# Minibinder mutations against a Pseudomonas DUF3509 domain

A tyrosine at the very end of the chain, just past a pair of prolines, is the most distinctive residue of this site on a DUF3509 domain-containing protein from Pseudomonas. The binder is an 81-residue minibinder. All structures and effects on binding described here are computed, and none has been measured in a laboratory.

Target sequence: MSKSISYEKASDLAREAFKPYTSTVERNAAGDGFSFRVSDRQGQELLAVPTLGAEVYGDPVRLGEALQRARLDLGKKGHELEPWTMPVLTDATGIPETPPNY

Starting binder: SMSLIERVIEKALKLPFSEKQIKAVRRKAEMFVDVVGDDEDPRAEIRLDKDGRVAIFFYDKNGKRYDFFDFGPDYYERVLQ

Backbone model:
């Protein structure tokens, strides 16, 4: 039995992973994927992540990697992010781990 | 010369890491190389705390830190499976 991340939870994770920047999430028309864009305070797009199918965003390993890759891409472009790590998703009420202060 | 991934694994082998921890470390180093590359000779530091939490830091050749990766037993014992 696999435990899938819901679209709503995956969307929340995508919004939290790129602070202090804004992440805007859109579900595709077919409802089987989502994409997101990271923007600065002025609304300038810093990164656009292509549609992730449900086979990706529903898998905690694959979703966490997609978010980490996007964070690395932003860092490579010189954008600083608040500390973040992929939380443990044992159920819809799982408590995220607090990143260490490095 | 050794690749970043080889250097990271060599460092991890000097710590009391389990096979699952080594697998997780390799996976994160592979992701870093895939996104950032290693042609600018990046460097890595690895920490292991007593609760089994692992942290990996990557730096460019000038000492500027990229993002970091940390993960606990929930990742390498359960989620990564």
């Amino acid at each position: 039995m696999s435990k899938s991340i819901s679209y709503e939870k995956a969307s929340d994770l995508a919004r939290e992973a790129f602070k202090p920047y804004t992440s805007t999430v859109e579900r595709n028309a077919a409802g089987d994927g989502f994409s997101f864009r990271v923007s600065d305070r002025q609304g300038q797009e810093l990164l656009a992540v292509p549609t992730l199918g449900a086979e990706v965003y529903g898998d905690p390993v694959r979703l966490g990697e997609a978010l980490q890759r996007a964070r690395l891409d932003l860092g490579k472009k010189g954008h600083e992010l608040e500390p973040w790590t992929m939380p443990v998703l044992t159920d819809a009420t799982g408590i995220p781990e607090t990143p260490p202060n490095y | 010369s050794m690749s970043l991934i080889e250097r990271v694994i060599e460092k991890a082998l000097k710590l009391p890491f389990s096979e699952k921890q080594i697998k997780a470390v390799r996976r994160k180093a592979e992701m870093f190389v895939d996104v950032v590359g290693d042609d600018e000779d990046p460097r890595a530091e690895i920490r292991l705390d007593k609760d089994g939490r692992v942290a990996i830091f990557f730096y460019d050749k000038n000492g500027k830190r990229y993002d970091f990766f940390d993960f606990g037993p929930d990742y390498y014992e359960r989620v990564l499976q």

At the start, the binder's second helix lies along a target helix. Binder Met31, Phe32, Val35 and Val36 gather around target Leu72, while binder Arg27 and Asp34 form salt bridges with target Glu65 and Arg69. The binder's sheet meets the terminal Tyr102. Every mutation below is in the binder and is made on the best design so far.

## 1. Phe68 to Gln

With Phe68 changed to Gln in the third strand, the candidate ranks better. The phenylalanine rests against target Pro83 and Tyr102, whereas the glutamine only grazes Trp84. The binder repositions, losing the hydrogen bond from its Asp70 to target Thr85 and the contact of its Val79 with target Val61. These losses do not explain the gain, though a smaller, polar side chain may let the sheet settle more favorably. Gln68 is carried forward.

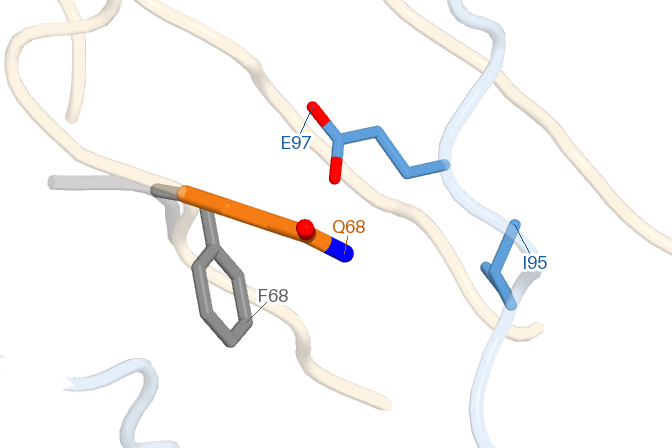
Phe68 to Gln near target Ile95 and Glu97, with the old binder overlaid on the new pose, the old side chain gray, the new one orange and target residues blue. Dashes in these pictures mark polar contacts in a single prediction; the text follows the consensus of the predictions, so the two can differ.

## 2. Lys64 to Thr, Asp70 to Tyr and Phe71 to Thr

Predicted affinity falls sharply when Lys64 becomes Thr, Asp70 becomes Tyr and Phe71 becomes Thr. Loop residue 64 gives up its salt bridge with target Glu80. In the third strand, Tyr70 meets target Pro96 where the aspartate only brushed Thr85, and position 71 has no lasting target contact in either form. The binder moves, regaining its contact with target Val61. Removing Phe71 might weaken the binder's own fold, but the mutations cannot be judged separately, and none is kept.

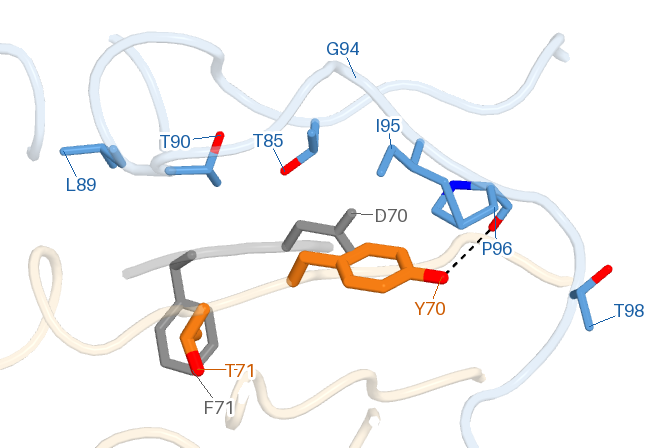
Asp70 to Tyr and Phe71 to Thr, with target residues including Thr85, Leu89, Ile95 and Pro96.

## 3. Arg65 to Tyr

Changing loop residue Arg65 to Tyr leaves the ranking about the same. The arginine has no consistent partner, while the tyrosine lies against target Pro83 and Pro99. Binder Phe57 also gains contact with target Pro99 and Pro100, and binder Tyr59 with Pro100. Aromatic rings generally sit well on proline, yet the added contact brings no clear advantage here, and the mutation is not adopted.

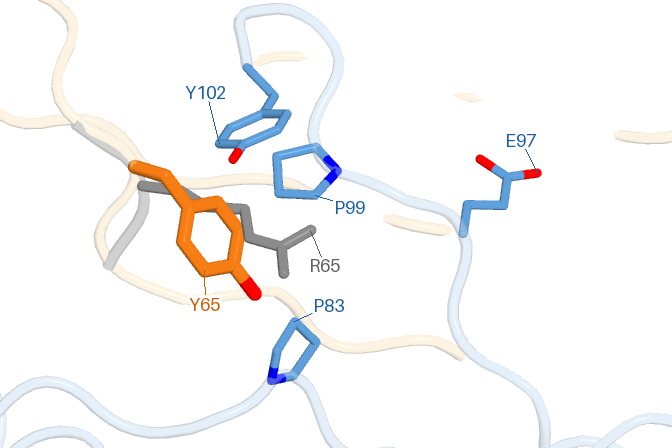
Arg65 to Tyr beside target Pro83, Glu97, Pro99 and Tyr102.

## 4. Arg65 to His

Histidine in place of Arg65 leaves predicted affinity essentially level. Like the arginine, it finds no stable partner, although the binder recovers its hydrogen bond to target Thr85 and its contact with Val61. Position 65 appears tolerant in this background. The best design so far still differs from the start only by Gln68.

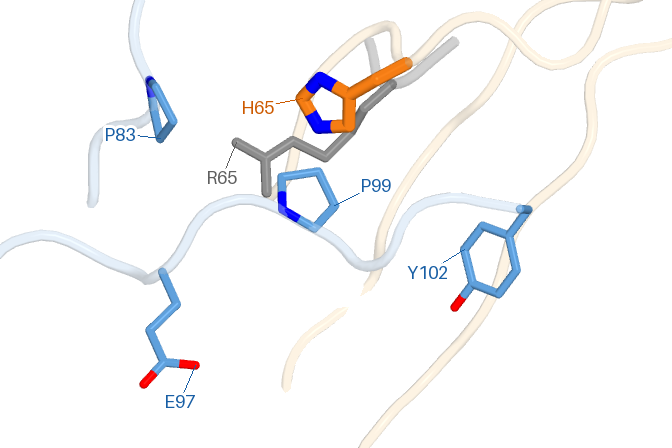
Arg65 to His, shown with target Pro83, Glu97, Pro99 and Tyr102.

## 5. Glu45 to Asn, Asp74 to Met and Tyr75 to Leu

The candidate combining Glu45 to Asn, Asp74 to Met and Tyr75 to Leu ranks far worse. Position 45, in the first strand, stays clear of the target. In the third helix, Tyr75 lies against target Val61 and Glu65 and hydrogen-bonds to the latter, while Asp74 skims Val61 and Val88. Neither replacement holds a contact, and the binder changes position. Loss of this helix's footing is a plausible cause, though no single mutation is isolated. The set is discarded.

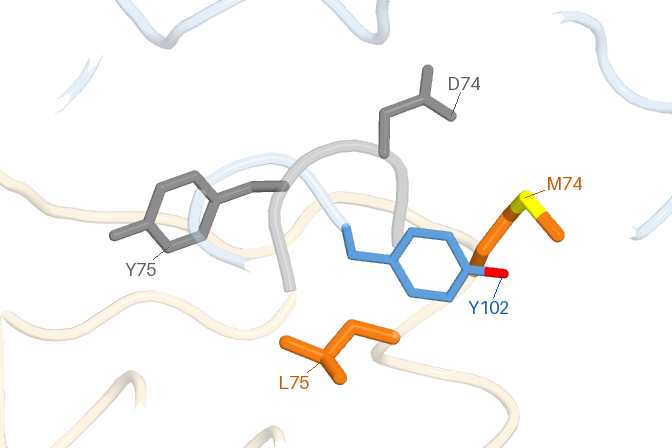
Tyr75 to Leu and Asp74 to Met with target Tyr102, the old binder superimposed on the new pose.

## 6. Met31 to Leu, Glu45 to Ile and Arg65 to Tyr

Predicted affinity rises with Met31 to Leu, Glu45 to Ile and Arg65 to Tyr together. In the second helix, Leu31 keeps the methionine's contacts with target Glu65 and Arg69 but not those with Gln68 and Leu72. Ile45 reaches target Pro100 and Tyr102, which the glutamate did not engage, and Tyr65 again covers Pro83 and Pro99. Nearby, binder Arg43 meets Tyr102, and binder Arg47 touches Pro100 and forms a salt bridge with Glu97. Binder Tyr75 loses its hydrogen bond to target Glu65.

A more nonpolar sheet face may suit the rings of the target's tail. However, Tyr65 alone made little difference and the other mutations are not isolated, so the credit is shared. This candidate becomes the best design so far.

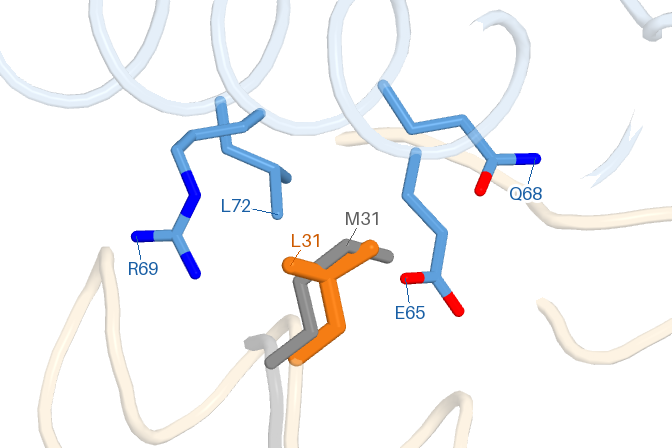
Met31 to Leu facing target Glu65, Gln68, Arg69 and Leu72.

## 7. Leu31 to Asp

Replacing Leu31 with Asp makes the design rank worse. The leucine leans on target Glu65 and Arg69, whereas the aspartate brings a negative charge close to Glu65. Binder Tyr75 also loses touch with target Val61. Repulsion and lost nonpolar contact probably both contribute, and Leu31 stays.

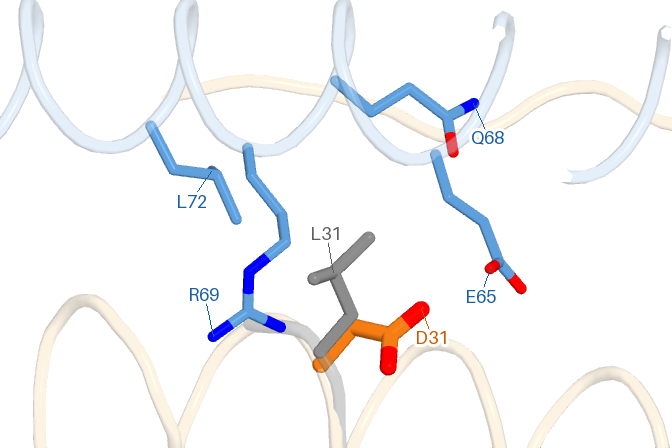
Leu31 to Asp opposite target Glu65, Gln68, Arg69 and Leu72.

## 8. Asp74 to Ile

Mutating Asp74 to Ile lowers predicted affinity steeply. The aspartate only grazes target Val88, and the variant cannot be placed reliably on the target. So slight a contact does not explain the fall. Aspartate often stabilizes the start of a helix, a role isoleucine fills poorly, so the cause may lie within the binder. Asp74 is retained.

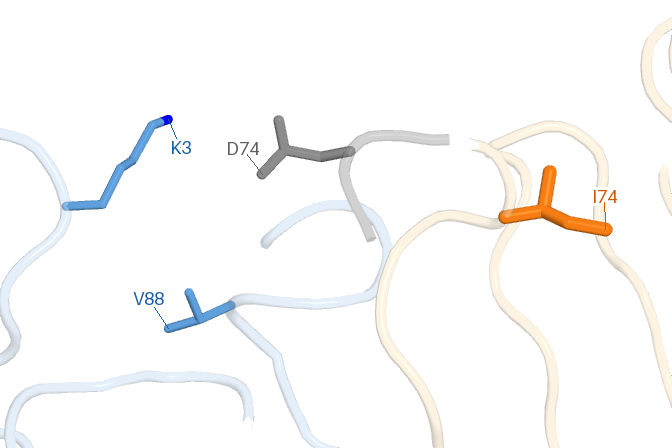
Asp74 to Ile with target Lys3 and Val88, the variant overlaid on the earlier design's pose.

## 9. Asp67 to Trp

The Asp67 to Trp candidate ranks far worse. From the third strand, the aspartate forms a salt bridge with target Arg71 and touches Leu72; with tryptophan, no dependable complex is predicted. The large, neutral ring cannot replace the charge pairing and may crowd the target helix. The mutation is dropped.

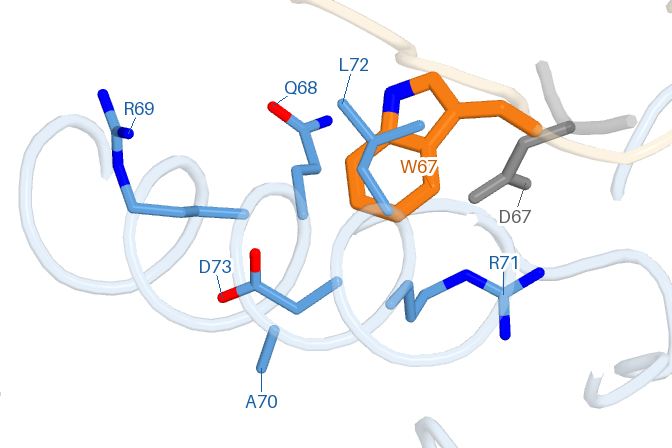
Asp67 to Trp near target Gln68, Arg71 and Leu72, the variant superimposed on the earlier design's pose.

## 10. Arg47 to Tyr, Phe57 to Trp and Tyr75 to Arg

Together, Arg47 to Tyr, Phe57 to Trp and Tyr75 to Arg bring a large fall in predicted affinity. Arg47 pairs with target Glu97 and touches Pro100, Phe57 in the second strand lies along Glu97 through Pro100, and Tyr75 rests on Val61 and Leu89. The variant's placement is uncertain. Lost charge pairing, extra bulk against the tail or a charge on a nonpolar patch could each be responsible, and none of the mutations is kept.

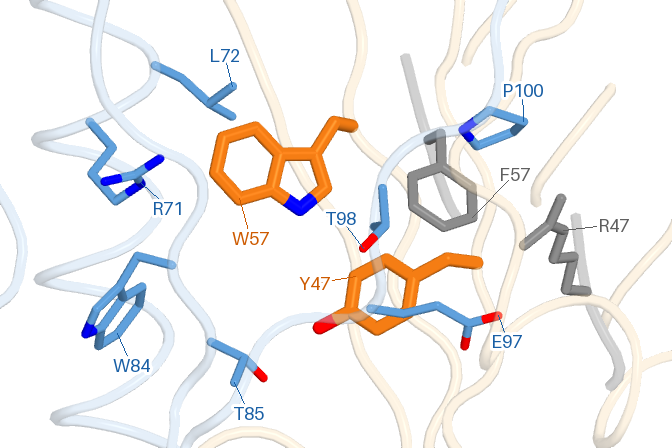
Phe57 to Trp and Arg47 to Tyr, overlaid on the earlier design's pose, with target residues including Trp84, Glu97, Thr98 and Pro100.

## 11. Arg43 to Lys, Asp67 to Glu and Asp74 to Ile

A candidate carrying Arg43 to Lys, Asp67 to Glu and Asp74 to Ile ranks much worse. Lys43 lacks the arginine's contact with target Tyr102, Glu67 preserves the interactions with Arg71 and Leu72, and Ile74 sits more fully against Val88. As the binder moves, its Ile45 leaves target Pro100 and Tyr102, and its Leu31 trades target Glu65 for Leu72. Ile74 was very costly alone and could account for the result, which leaves the two conservative substitutions unjudged. The set is not adopted.

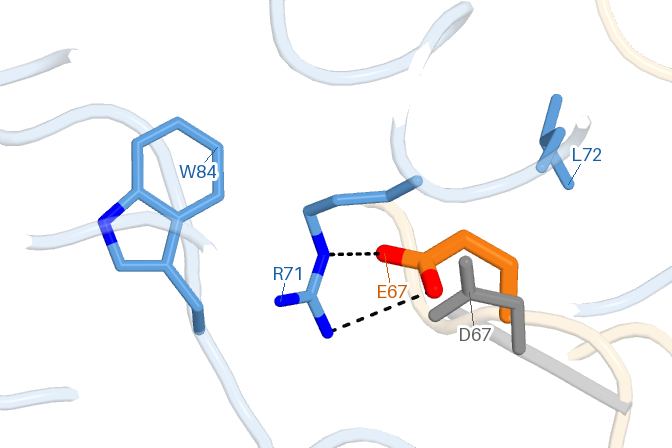
Asp67 to Glu beside target Arg71, Leu72 and Trp84, with the old binder overlaid on the new pose.

## 12. Ala44 to Val

Predicted affinity hardly moves when Ala44 becomes Val. Both side chains at this first-strand position only brush target Tyr102. Valine is generally comfortable in a strand but adds nothing evident to the interface, so Ala44 remains.

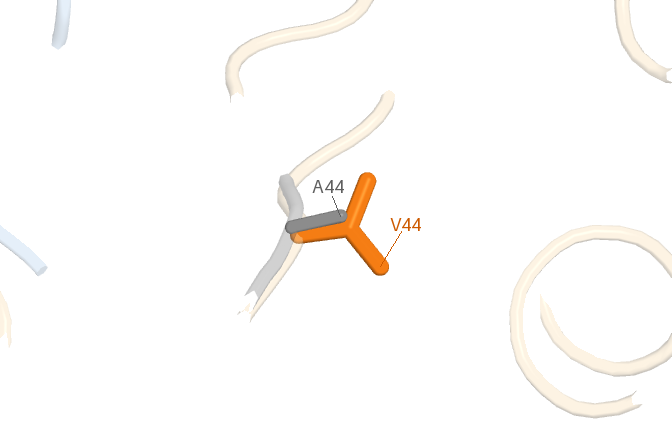
Ala44 to Val, with no target residue near enough to be drawn.

## 13. Tyr59 to Thr

With Tyr59 changed to Thr in the second strand, the design ranks about the same. The tyrosine hydrogen-bonds to the backbone of target Pro100 and touches Tyr102, and the threonine does neither. Binder Arg43 loses Tyr102, binder Lys64 loses its salt bridge with Glu80, and binder Arg47 exchanges its Pro100 contact for a hydrogen bond to the Thr98 backbone. The lost interactions appear dispensable or compensated. With no gain, Tyr59 stays.

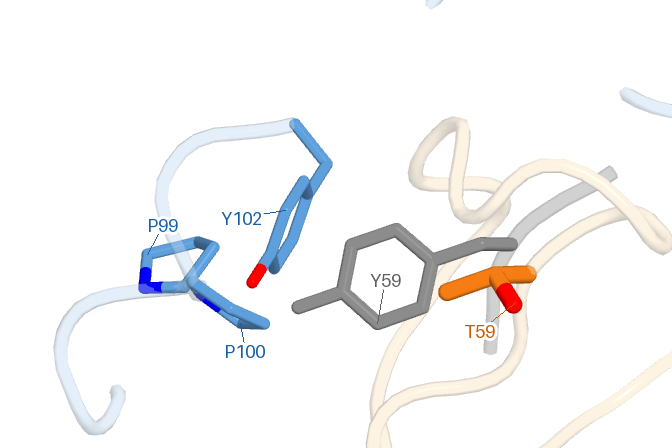
Tyr59 to Thr near target Pro99, Pro100 and Tyr102.

## 14. Leu31 to Arg

Arginine in place of Leu31 sends predicted affinity sharply down. The leucine contacts target Glu65 and Arg69, while the variant has no trustworthy binding arrangement. Since aspartate also ranks worse here, a spot flanked by opposite charges seems to favor a neutral side chain, with either charge facing a like-charged neighbor. Leu31 is kept.

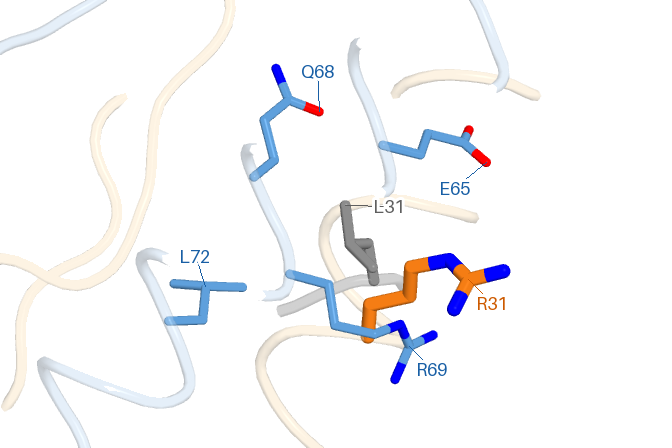
Leu31 to Arg with target Glu65, Gln68, Arg69 and Leu72, the variant overlaid on the earlier design's pose.

## 15. Ala44 to Leu, Lys64 to Leu and Arg78 to Leu

Changing Ala44, Lys64 and Arg78 all to Leu gives a candidate that ranks far worse. Ala44 skims target Tyr102, Lys64 pairs with Glu80, and Arg78 in the third helix has no regular partner. The variant is not docked with confidence. Because the Glu80 salt bridge disappeared at little cost in candidate 13, its removal is unlikely to be the whole explanation. The set is discarded.

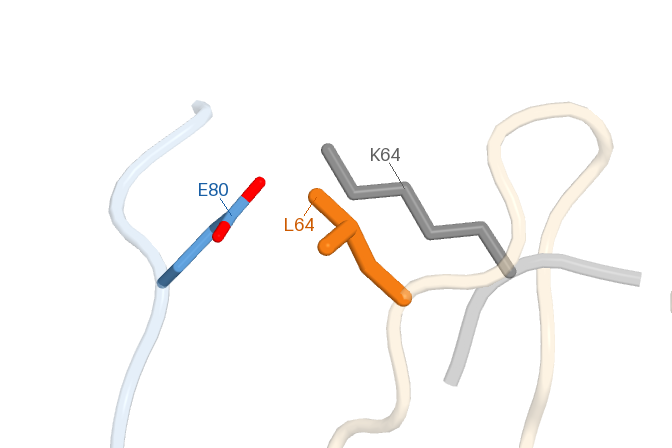
Lys64 to Leu beside target Glu80, the variant superimposed on the earlier design's pose.

## 16. Arg78 to Gln

Arg78 to Gln alone causes a steep fall in predicted affinity. The arginine has no persistent target contact, yet the variant cannot be positioned reliably, so the contacts offer no explanation. The arginine may support the binder's fold or its overall charge balance, and its removal might also underlie the result of candidate 15. Arg78 is retained.

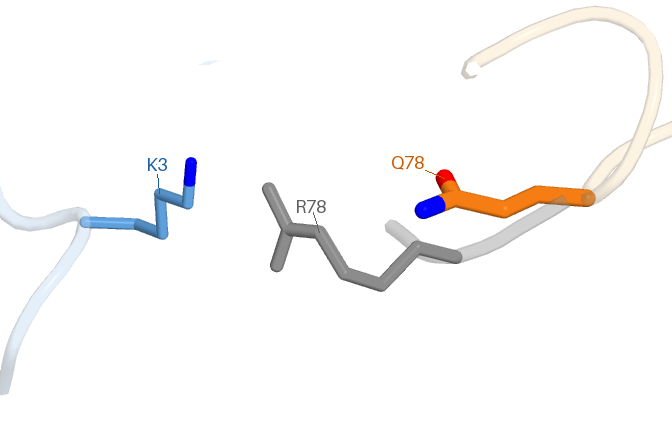
Arg78 to Gln with target Lys3, the variant overlaid on the earlier design's pose.

## 17. Ala44 to Gly

The design ranks far worse after Ala44 is changed to Gly. The faint contact with target Tyr102 disappears, while binder Arg43 gains a hydrogen bond to that residue. These small changes do not account for the fall. Given that valine is tolerated, glycine's flexibility may loosen the strand that presents Arg43, Ile45 and Arg47. Ala44 stays.

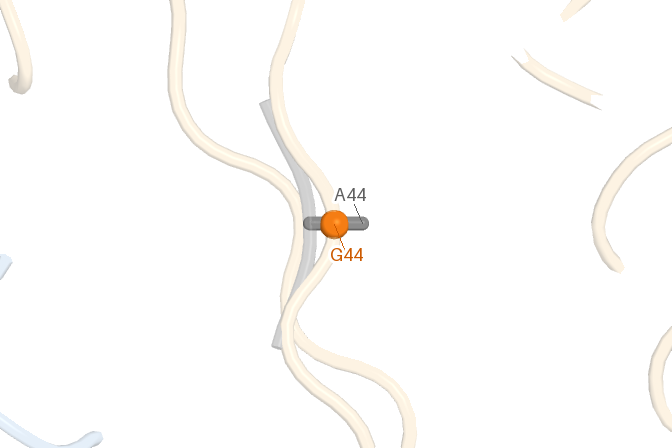
Ala44 to Gly, with no target residue within drawing range.

## The final design

Candidate 6 is the best overall, carrying Met31 to Leu, Glu45 to Ile, Arg65 to Tyr and Phe68 to Gln. It ranks far better than the start, and its interface is predicted with confidence.

Final binder: SMSLIERVIEKALKLPFSEKQIKAVRRKAELFVDVVGDDEDPRAIIRLDKDGRVAIFFYDKNGKYYDQFDFGPDYYERVLQ

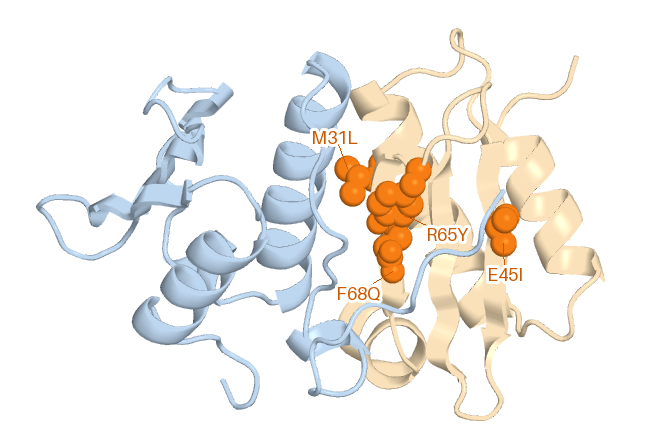
The whole final complex, with the target pale blue, the binder pale orange and side chains that differ from the start shown as orange spheres.

## What the predictions favor

Along the target helix, the predictions favor a nonpolar patch edged by complementary charges. Binder Phe32, Val35, Val36, Tyr66 and Phe69 surround target Leu72, while binder Arg27, Asp34 and Asp67 pair with target Glu65, Arg69 and Arg71, respectively. Most of these positions are never varied, so their roles rest on the modelled structure. Binder position 31 does best with a neutral, nonpolar side chain.

Along the target's tail, the favored design sets binder Ile45, Phe57 and Tyr65 against the prolines and terminal tyrosine, with binder Arg47 pairing with Glu97. Glutamine is preferred to phenylalanine at binder position 68, and in the final complex it hydrogen-bonds to the Glu97 backbone. Binder Tyr75 covers target Val61 and Leu89, whereas binder Tyr59 can give way to threonine with little effect.

The changes to avoid are either charge at binder position 31, tryptophan at 67, glycine at 44, isoleucine at 74 and glutamine at 78. Ala44, Asp74 and Arg78 make little or no contact with the target, yet replacing them can cost a great deal of predicted affinity.